# A nanobody against a DUF538 protein

The target is a DUF538 domain-containing protein from Magnoliopsida.

Target sequence: MSLNTILTWSLVFFLFLTVSDQKPTAYDAVKSYNLPPGILPKGVVDYELNPKTGDFKVYFNGTCDFSIQSYQLKYKSTISGVISAGQVKNLKGVSVKVLFFWVNIVEVSLDGGDLDFSVGIASASFPAVDFEESPQCGCGFDCNGLLFSS

Starting nanobody, numbered sequentially along the chain: AVQLQASGGGFVQPGGSLRLSCAASGFLPNVVFSGWFRQAPGKEREFVSAILLSNDNTYYADSVKGRFTISRDNSKNTVYLQMNSLRAEDTATYYCARVAFPSLRGGGKAGNLIVWGQGTQVTVSS

Folding the sequences together gives this model.
Amino acid sequence: MSLNTILTWSLVFFLFLTVSDQKPTAYDAVKSYNLPPGILPKGVVDYELNPKTGDFKVYFNGTCDFSIQSYQLKYKSTISGVISAGQVKNLKGVSVKVLFFWVNIVEVSLDGGDLDFSVGIASASFPAVDFEESPQCGCGFDCNGLLFSS
Amino acid sequence: AVQLQASGGGFVQPGGSLRLSCAASGFLPNVVFSGWFRQAPGKEREFVSAILLSNDNTYYADSVKGRFTISRDNSKNTVYLQMNSLRAEDTATYYCARVAFPSLRGGGKAGNLIVWGQGTQVTVSS
Repeated sequence: MSLNTILTWSLVFFLFLTVSDQKPTAYDAVKSYNLPPGILPKGVVDYELNPKTGDFKVYFNGTCDFSIQSYQLKYKSTISGVISAGQVKNLKGVSVKVLFFWVNIVEVSLDGGDLDFSVGIASASFPAVDFEESPQCGCGFDCNGLLFSS
Repeated sequence: AVQLQASGGGFVQPGGSLRLSCAASGFLPNVVFSGWFRQAPGKEREFVSAILLSNDNTYYADSVKGRFTISRDNSKNTVYLQMNSLRAEDTATYYCARVAFPSLRGGGKAGNLIVWGQGTQVTVSS
């Protein structure tokens, strides 16, 4: 076995190990609870999740603002809550603008094919398929309108 | 249908106080907050105060902070605006409102549903 062959095998093995050691992303974690990853915008830096209780924290580099269908949304640099199958309760750090104020979204739940965003005793529903991809800060889902058309 | 009745307006001297009431009859689902707006002659209708119905958090325009207090009585389905230290600039017709989320399906156009009460006049003059 030649020295070049051994070095080649070692390099390929080392690259495979580094790829296979990646931990799940926050978006993978959301999907594992049967929720669409689009409830989190792109740009998650880190997260903490207790799988026994569902307690979580998600970290961003800063505030993330964007709009979906004329609703203005704000994600603070840290958001927290309790995640379970098809549901996030006690959500903190996510707000929607209602006329002139930011109102905290306290629950997100999947009901049939719809994703319900609740501010408490009131909610709005959206097709869950719209959240299969994550929105970007600033432009939301509308990021390619100037540079790309299909 | 839901109807909102605002009352409690009147004439008052600067520095005086008034208490406005907004009683609701009927049913409106999915209400986010109840609030007060005002409109002086020749000006646009402007926000005054709101109370979020899920947790009773209160909101105020900067021009009224510290002087006005919004509250509600759940048993009477009534929202109040206590107005203290009134100024000539507070002279306006005051409107109560309820703001609701409409149900949105299939990516339809979003928007808040607003139900307005009839106005009550507040006049602050020496």

All structures and changes in binding here are computed predictions, unconfirmed by measurement.

## CDR1, CDR2 and the CDR3 phenylalanine

Round 1 pairs N30L with S54F. In CDR1, N30 rests on target A122 and hydrogen-bonds to the backbone of target S123; in CDR2, S54 bonds to the backbone of target V119. The pair probably leaves the nanobody binding far less tightly, so the starting design remains the current lead. No reliable pose emerges. Neither new side chain can make those hydrogen bonds, and the phenylalanine may be too bulky, but the effects cannot be separated.

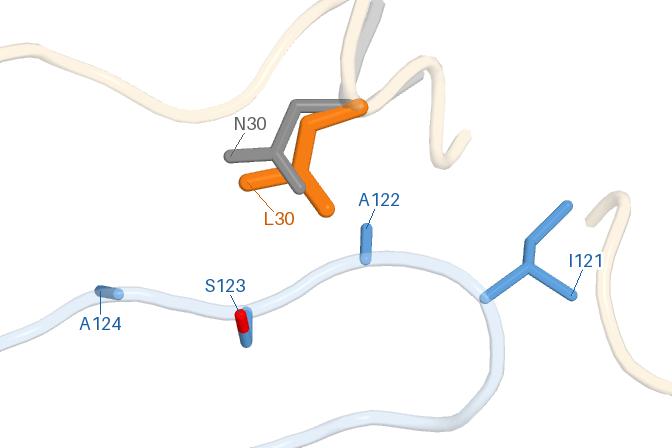
N30L laid onto the earlier design's pose, with the old side chain gray, the new one orange and target I121 to A124 blue. Each close-up shows one of several predicted models, with close polar atoms joined by dashes; a bond that most other predictions lack is treated as absent in the text.

Round 2 makes F33L in CDR1, where the phenylalanine lies against target V98, L99 and F101. Following this mutation, the complex shows improved predicted binding, and F33L is carried forward. The leucine touches target V98 and F101, while binder V99 now reaches target V98. A smaller hydrophobic residue may let its neighbours settle closer.

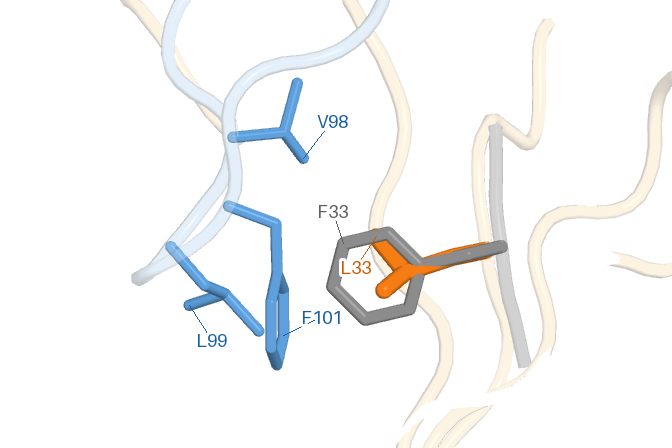
F33L beside target V98, L99 and F101.

Round 3 combines F101V and R105L in CDR3. The binder's own F101 contacts target Y71, V98, V119, A122 and S123, and R105 forms a salt bridge with target D114. Computed against the current lead, the outcome is strongly negative for binding, and both are dropped. The variant cannot be placed with confidence. Valine is probably too short to replace the ring, though the lost charge could also matter.

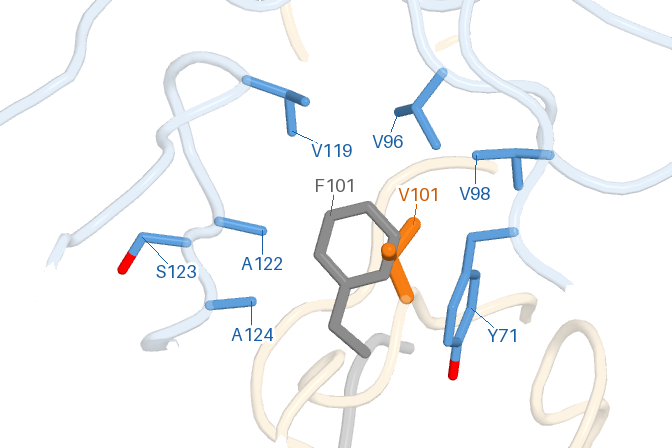
F101V among target Y71, V96, V98, V119 and A122 to A124.

Round 4 trims two side chains with V32A and L53V. Binder V32 sits on target V98, while L53 in CDR2 only grazes target I121. The pair is expected to leave the nanobody binding much more weakly, and the current lead stands. There is no dependable pose to explain this; lost hydrophobic packing at target V98 is one possibility.

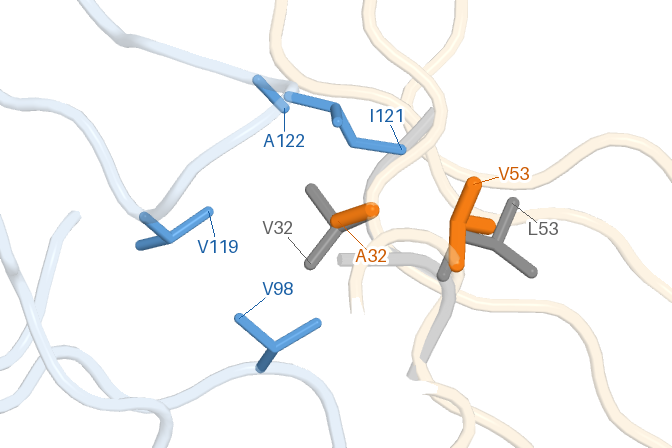
V32A and L53V laid onto the earlier design's pose, with target V98, V119, I121 and A122.

Round 5 tries F101L with K109P. Binder F101 spans the patch from target Y71 to V119 and A122, whereas K109, also in CDR3, has no steady partner. After these mutations, modelled binding is impaired, and neither is kept. The leucine retains only target Y71 and P109 finds no lasting contact, although binder P102 gains a backbone hydrogen bond to Y71. The lost ring contacts seem the likelier cause, but proline may also distort the loop.

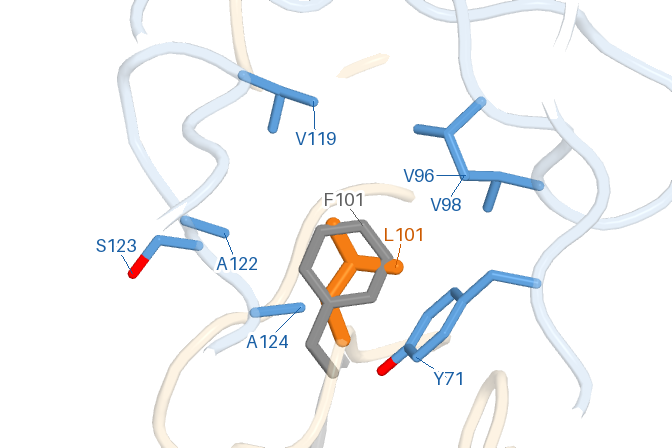
F101L with target Y71, V96, V98, V119 and A122 to A124.

## The middle of CDR3 and the neighbouring loops

Round 6 introduces P102E and G108R, at CDR3 positions that merely brush target Y71 and Q69, respectively. Against the current lead, the computed outcome is strongly positive for binding, and both are carried forward.

E102 makes a backbone hydrogen bond to target Y71, while R108 has no stable contact. Elsewhere, binder F101 adds target V96, binder S103 bonds to the backbone of target S125, and binder A110 pairs backbone to backbone with target S70. The salt bridge from R105 to target D114 disappears, so it looks dispensable here. Replacing a proline and a glycine plausibly reshapes the loop for a closer fit, though neither mutation can take sole credit.

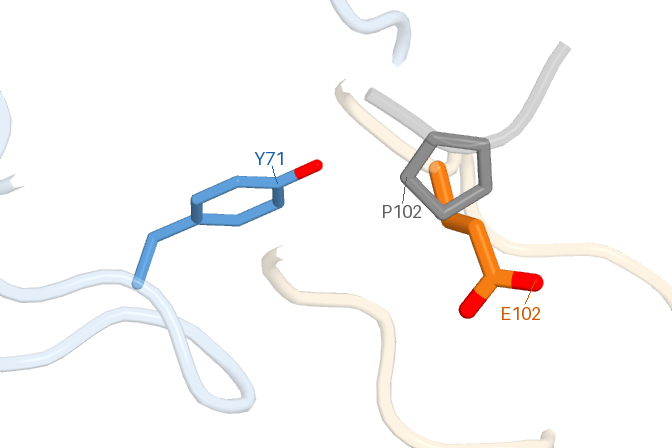
P102E next to target Y71.

Round 7 makes S54V and L104A. In the current lead, S54 lies against target I121, and L104 skims target Q69 and S125. The pair is predicted to leave the nanobody binding more tightly, and both stay. V54 gathers target V103, V119 and I121, a hydrophobic cluster that should suit valine. A104 touches target F126 and makes a main-chain hydrogen bond with target S125, perhaps because a smaller side chain lets the backbones approach. Binder N30 also settles against target S123. Either mutation could account for the gain.

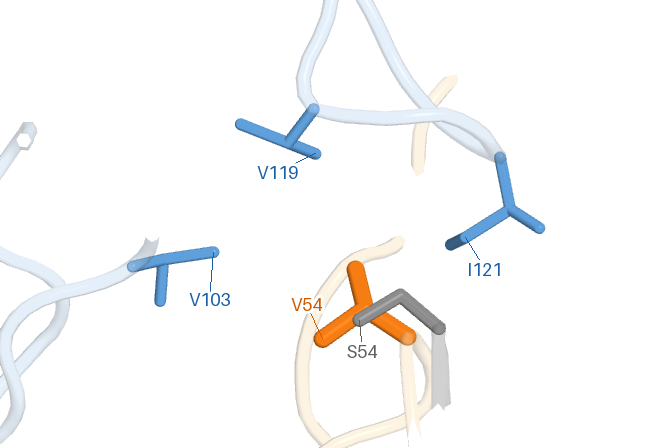
S54V with target V103, V119 and I121.

Round 8 couples F101Y with A110W. Binder F101 occupies its largely hydrophobic patch, now including target V96, and the backbone of A110 hydrogen-bonds to target Q69 and S70. Following these mutations, the complex shows severely impaired predicted binding, and both are discarded. No trustworthy pose results, so one can only infer that the hydroxyl, the large indole or both disturb the fit of CDR3.

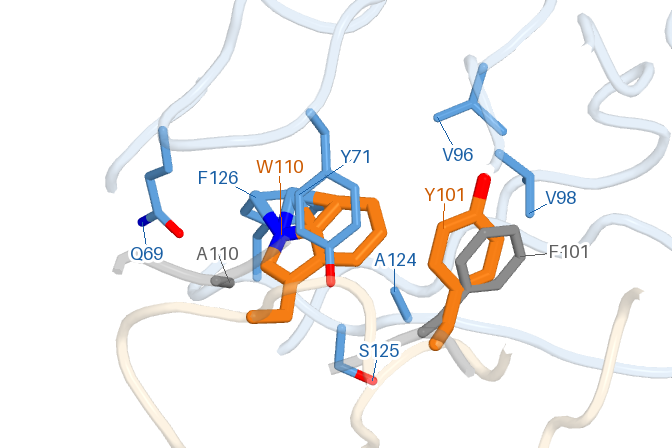
F101Y and A110W with target Q69, Y71, V96, V98 and A124 to F126.

Round 9 tests K109H, where the lysine now leans on target Q69 and S70. Computed against the current lead, the outcome is about flat for binding, so lysine stays. The histidine hydrogen-bonds to target S70, binder A110 gains packing on target Q69 and Y71, and binder R105 touches target D114. This polar edge appears to accept either side chain.

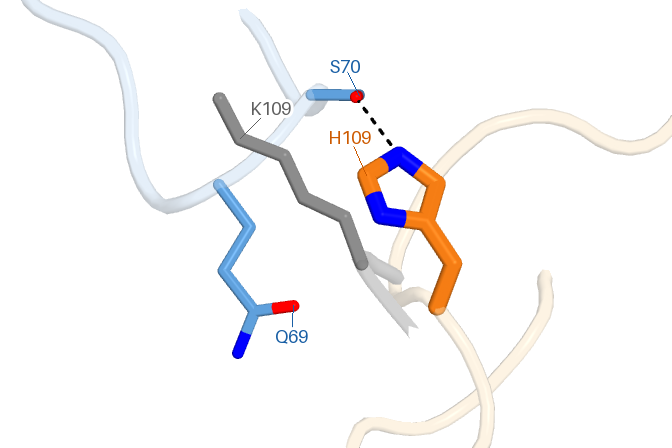
K109H beside target Q69 and S70.

Round 10 combines N30S with F101Y. N30 contacts target A122 and S123, bonding to the latter's backbone, and binder F101 touches target Y71, V96, V98, V119, A122 and S123. The pair is expected to leave the nanobody binding less tightly, and is not kept. S30 preserves the hydrogen bond, but both new residues lose packing on target S123. The tyrosine also loses target V98, which binder N112 picks up. The hydroxyl may displace the ring, though the shorter serine could contribute. The milder loss than in round 8 suggests that A110W adds a penalty there.

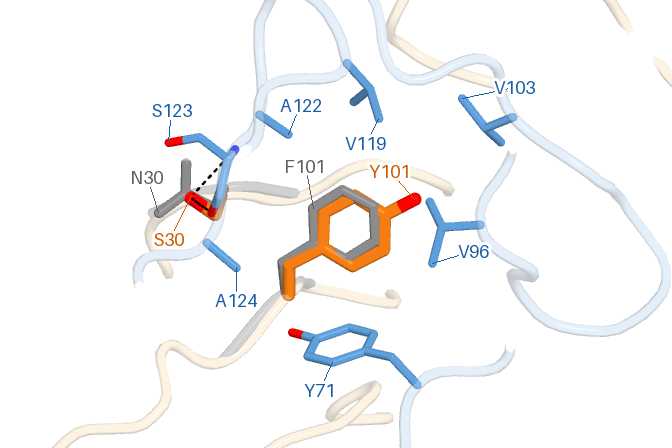
F101Y and N30S with target Y71, V96, V103, V119 and A122 to A124.

## CDR2 position 59 and the C-terminal side of CDR3

Round 11 makes Y59R, replacing a CDR2 tyrosine that rests on target F101. After the mutation, modelled binding is essentially unchanged, and the current lead holds. The arginine lies along target F100 and F101 and bonds to the F100 backbone, but binder V54 loses target V103 and V119. The gains and losses may cancel.

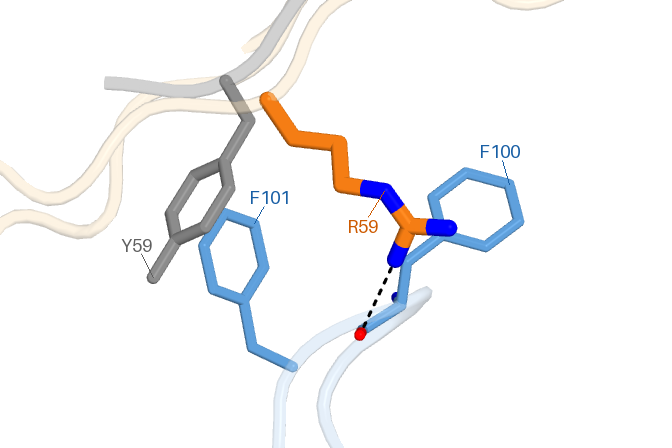
Y59R beside target F100 and F101.

Round 12 introduces G111F, at a glycine whose backbone hydrogen-bonds to target Y71. Relative to the current lead, the computed outcome is negative for binding, and glycine stays. The bond survives, binder A110 gains target Y71 and F126, and binder N112 also reaches Y71, so the contacts do not explain the loss. The loop may need a backbone conformation that glycine adopts more easily.

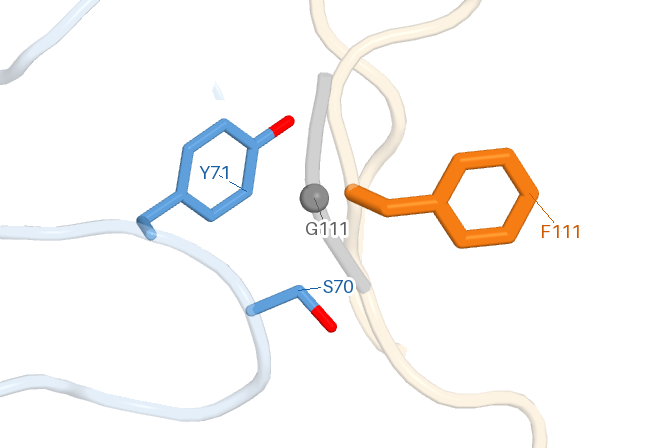
G111F with target S70 and Y71.

Round 13 pairs Y59M with K109S, changing residues that contact target F101 and target Q69 and S70, respectively. The pair is predicted to leave the nanobody binding about as tightly, and is not adopted. Methionine covers target F100 and F101, while serine makes only glancing contact with target Q69 and S70. Binder A110 gains target Y71, and V54 again loses target V103 and V119. Both positions seem tolerant, as in rounds 9 and 11.

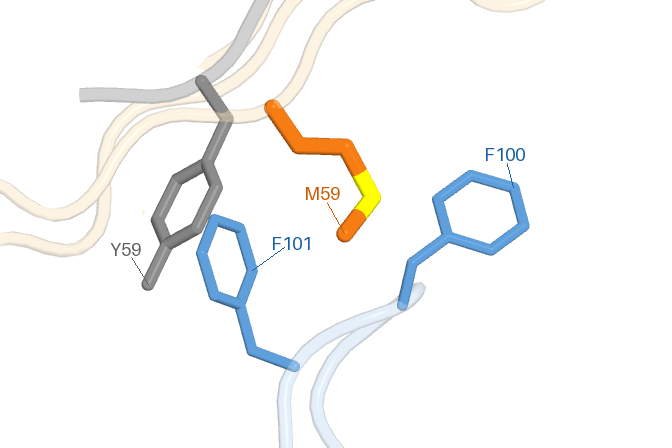
Y59M beside target F100 and F101.

Round 14 combines K109R and G111Y. K109 lies against target Q69 and S70, and G111 makes its backbone bond to target Y71. Following these mutations, the complex shows impaired predicted binding, and both are dropped. R109 only grazes target Q69, and binder N30 loses packing on target S123. Y111 keeps the bond, with its neighbours gaining the same contacts as in round 12. Given that round and the tolerance at 109, replacing the glycine is the likelier cause.

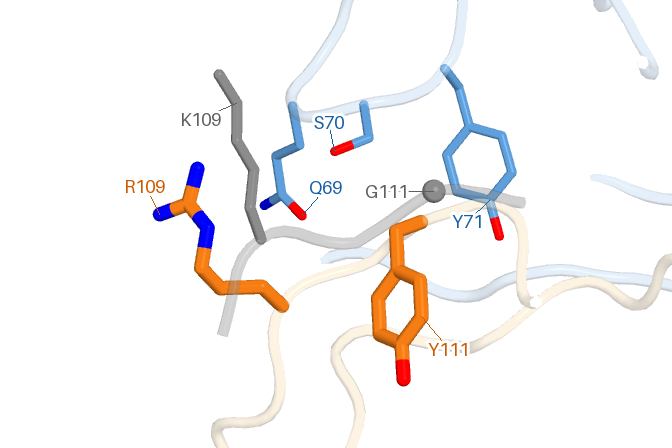
G111Y and K109R with target Q69, S70 and Y71.

Round 15 makes N112L, where the asparagine hydrogen-bonds to the backbone of target K97. Computed against the current lead, the outcome is roughly flat for binding, and asparagine stays. The leucine instead touches target V98, binder V99 loses that same residue, and binder A110 gains target Y71. This looks like an even exchange of polar and hydrophobic contacts.

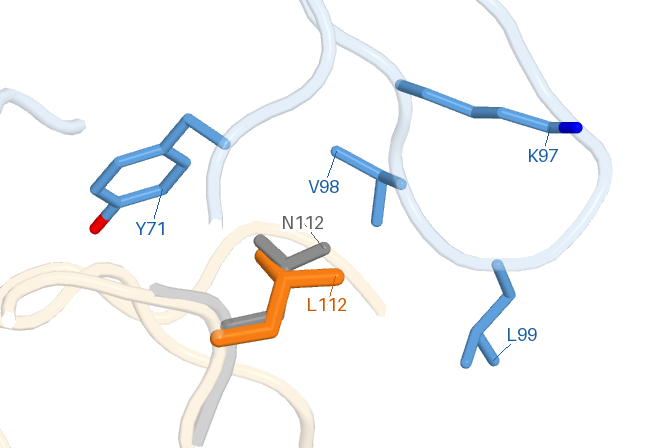
N112L with target Y71, K97, V98 and L99.

## The interface as a whole

The best design comes from round 7 and carries F33L, S54V, P102E, L104A and G108R. It is predicted to bind far better than the start, with a confidently modelled interface.

Final sequence: AVQLQASGGGFVQPGGSLRLSCAASGFLPNVVLSGWFRQAPGKEREFVSAILLVNDNTYYADSVKGRFTISRDNSKNTVYLQMNSLRAEDTATYYCARVAFESARGGRKAGNLIVWGQGTQVTVSS

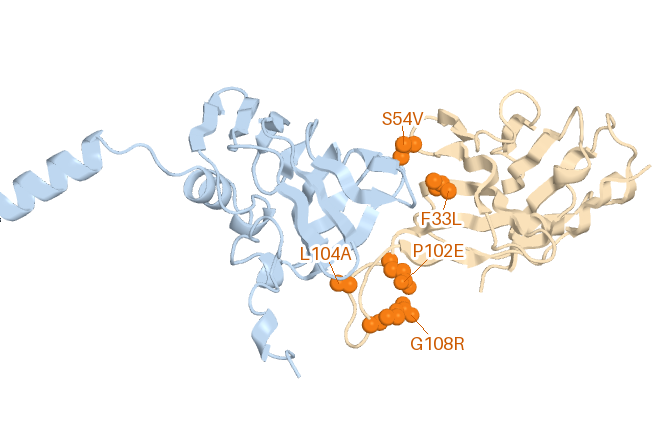
The final complex, with the target pale blue, the binder pale orange and side chains that differ from the start as orange spheres.

The predictions favor a hydrophobic centre edged by backbone hydrogen bonds. Phenylalanine at binder 101 spans target Y71, V96, V98, V119, A122 and S123; every variant replacing it fares worse, although each carries a second mutation. Moderate aliphatic side chains appear to suit the surrounding surface: binder V32, L33 and V99 around target V98, and binder L52 and V54 around target V103. Binder F47, A50 and Y59 cover target F100 and F101.

In CDR3, the predictions favor a backbone able to bond with target Q69 to Y71 and S125, as seen with glutamate at binder 102, arginine at 108 and small residues at 104, 110 and 111. Positions 59, 109 and 112 accept varied chemistry without clear benefit. The predictions argue against aromatics at 111 and, on the weaker evidence of paired mutations, against aromatics at 54 or 110, replacing N30, or shortening V32 and L53 together.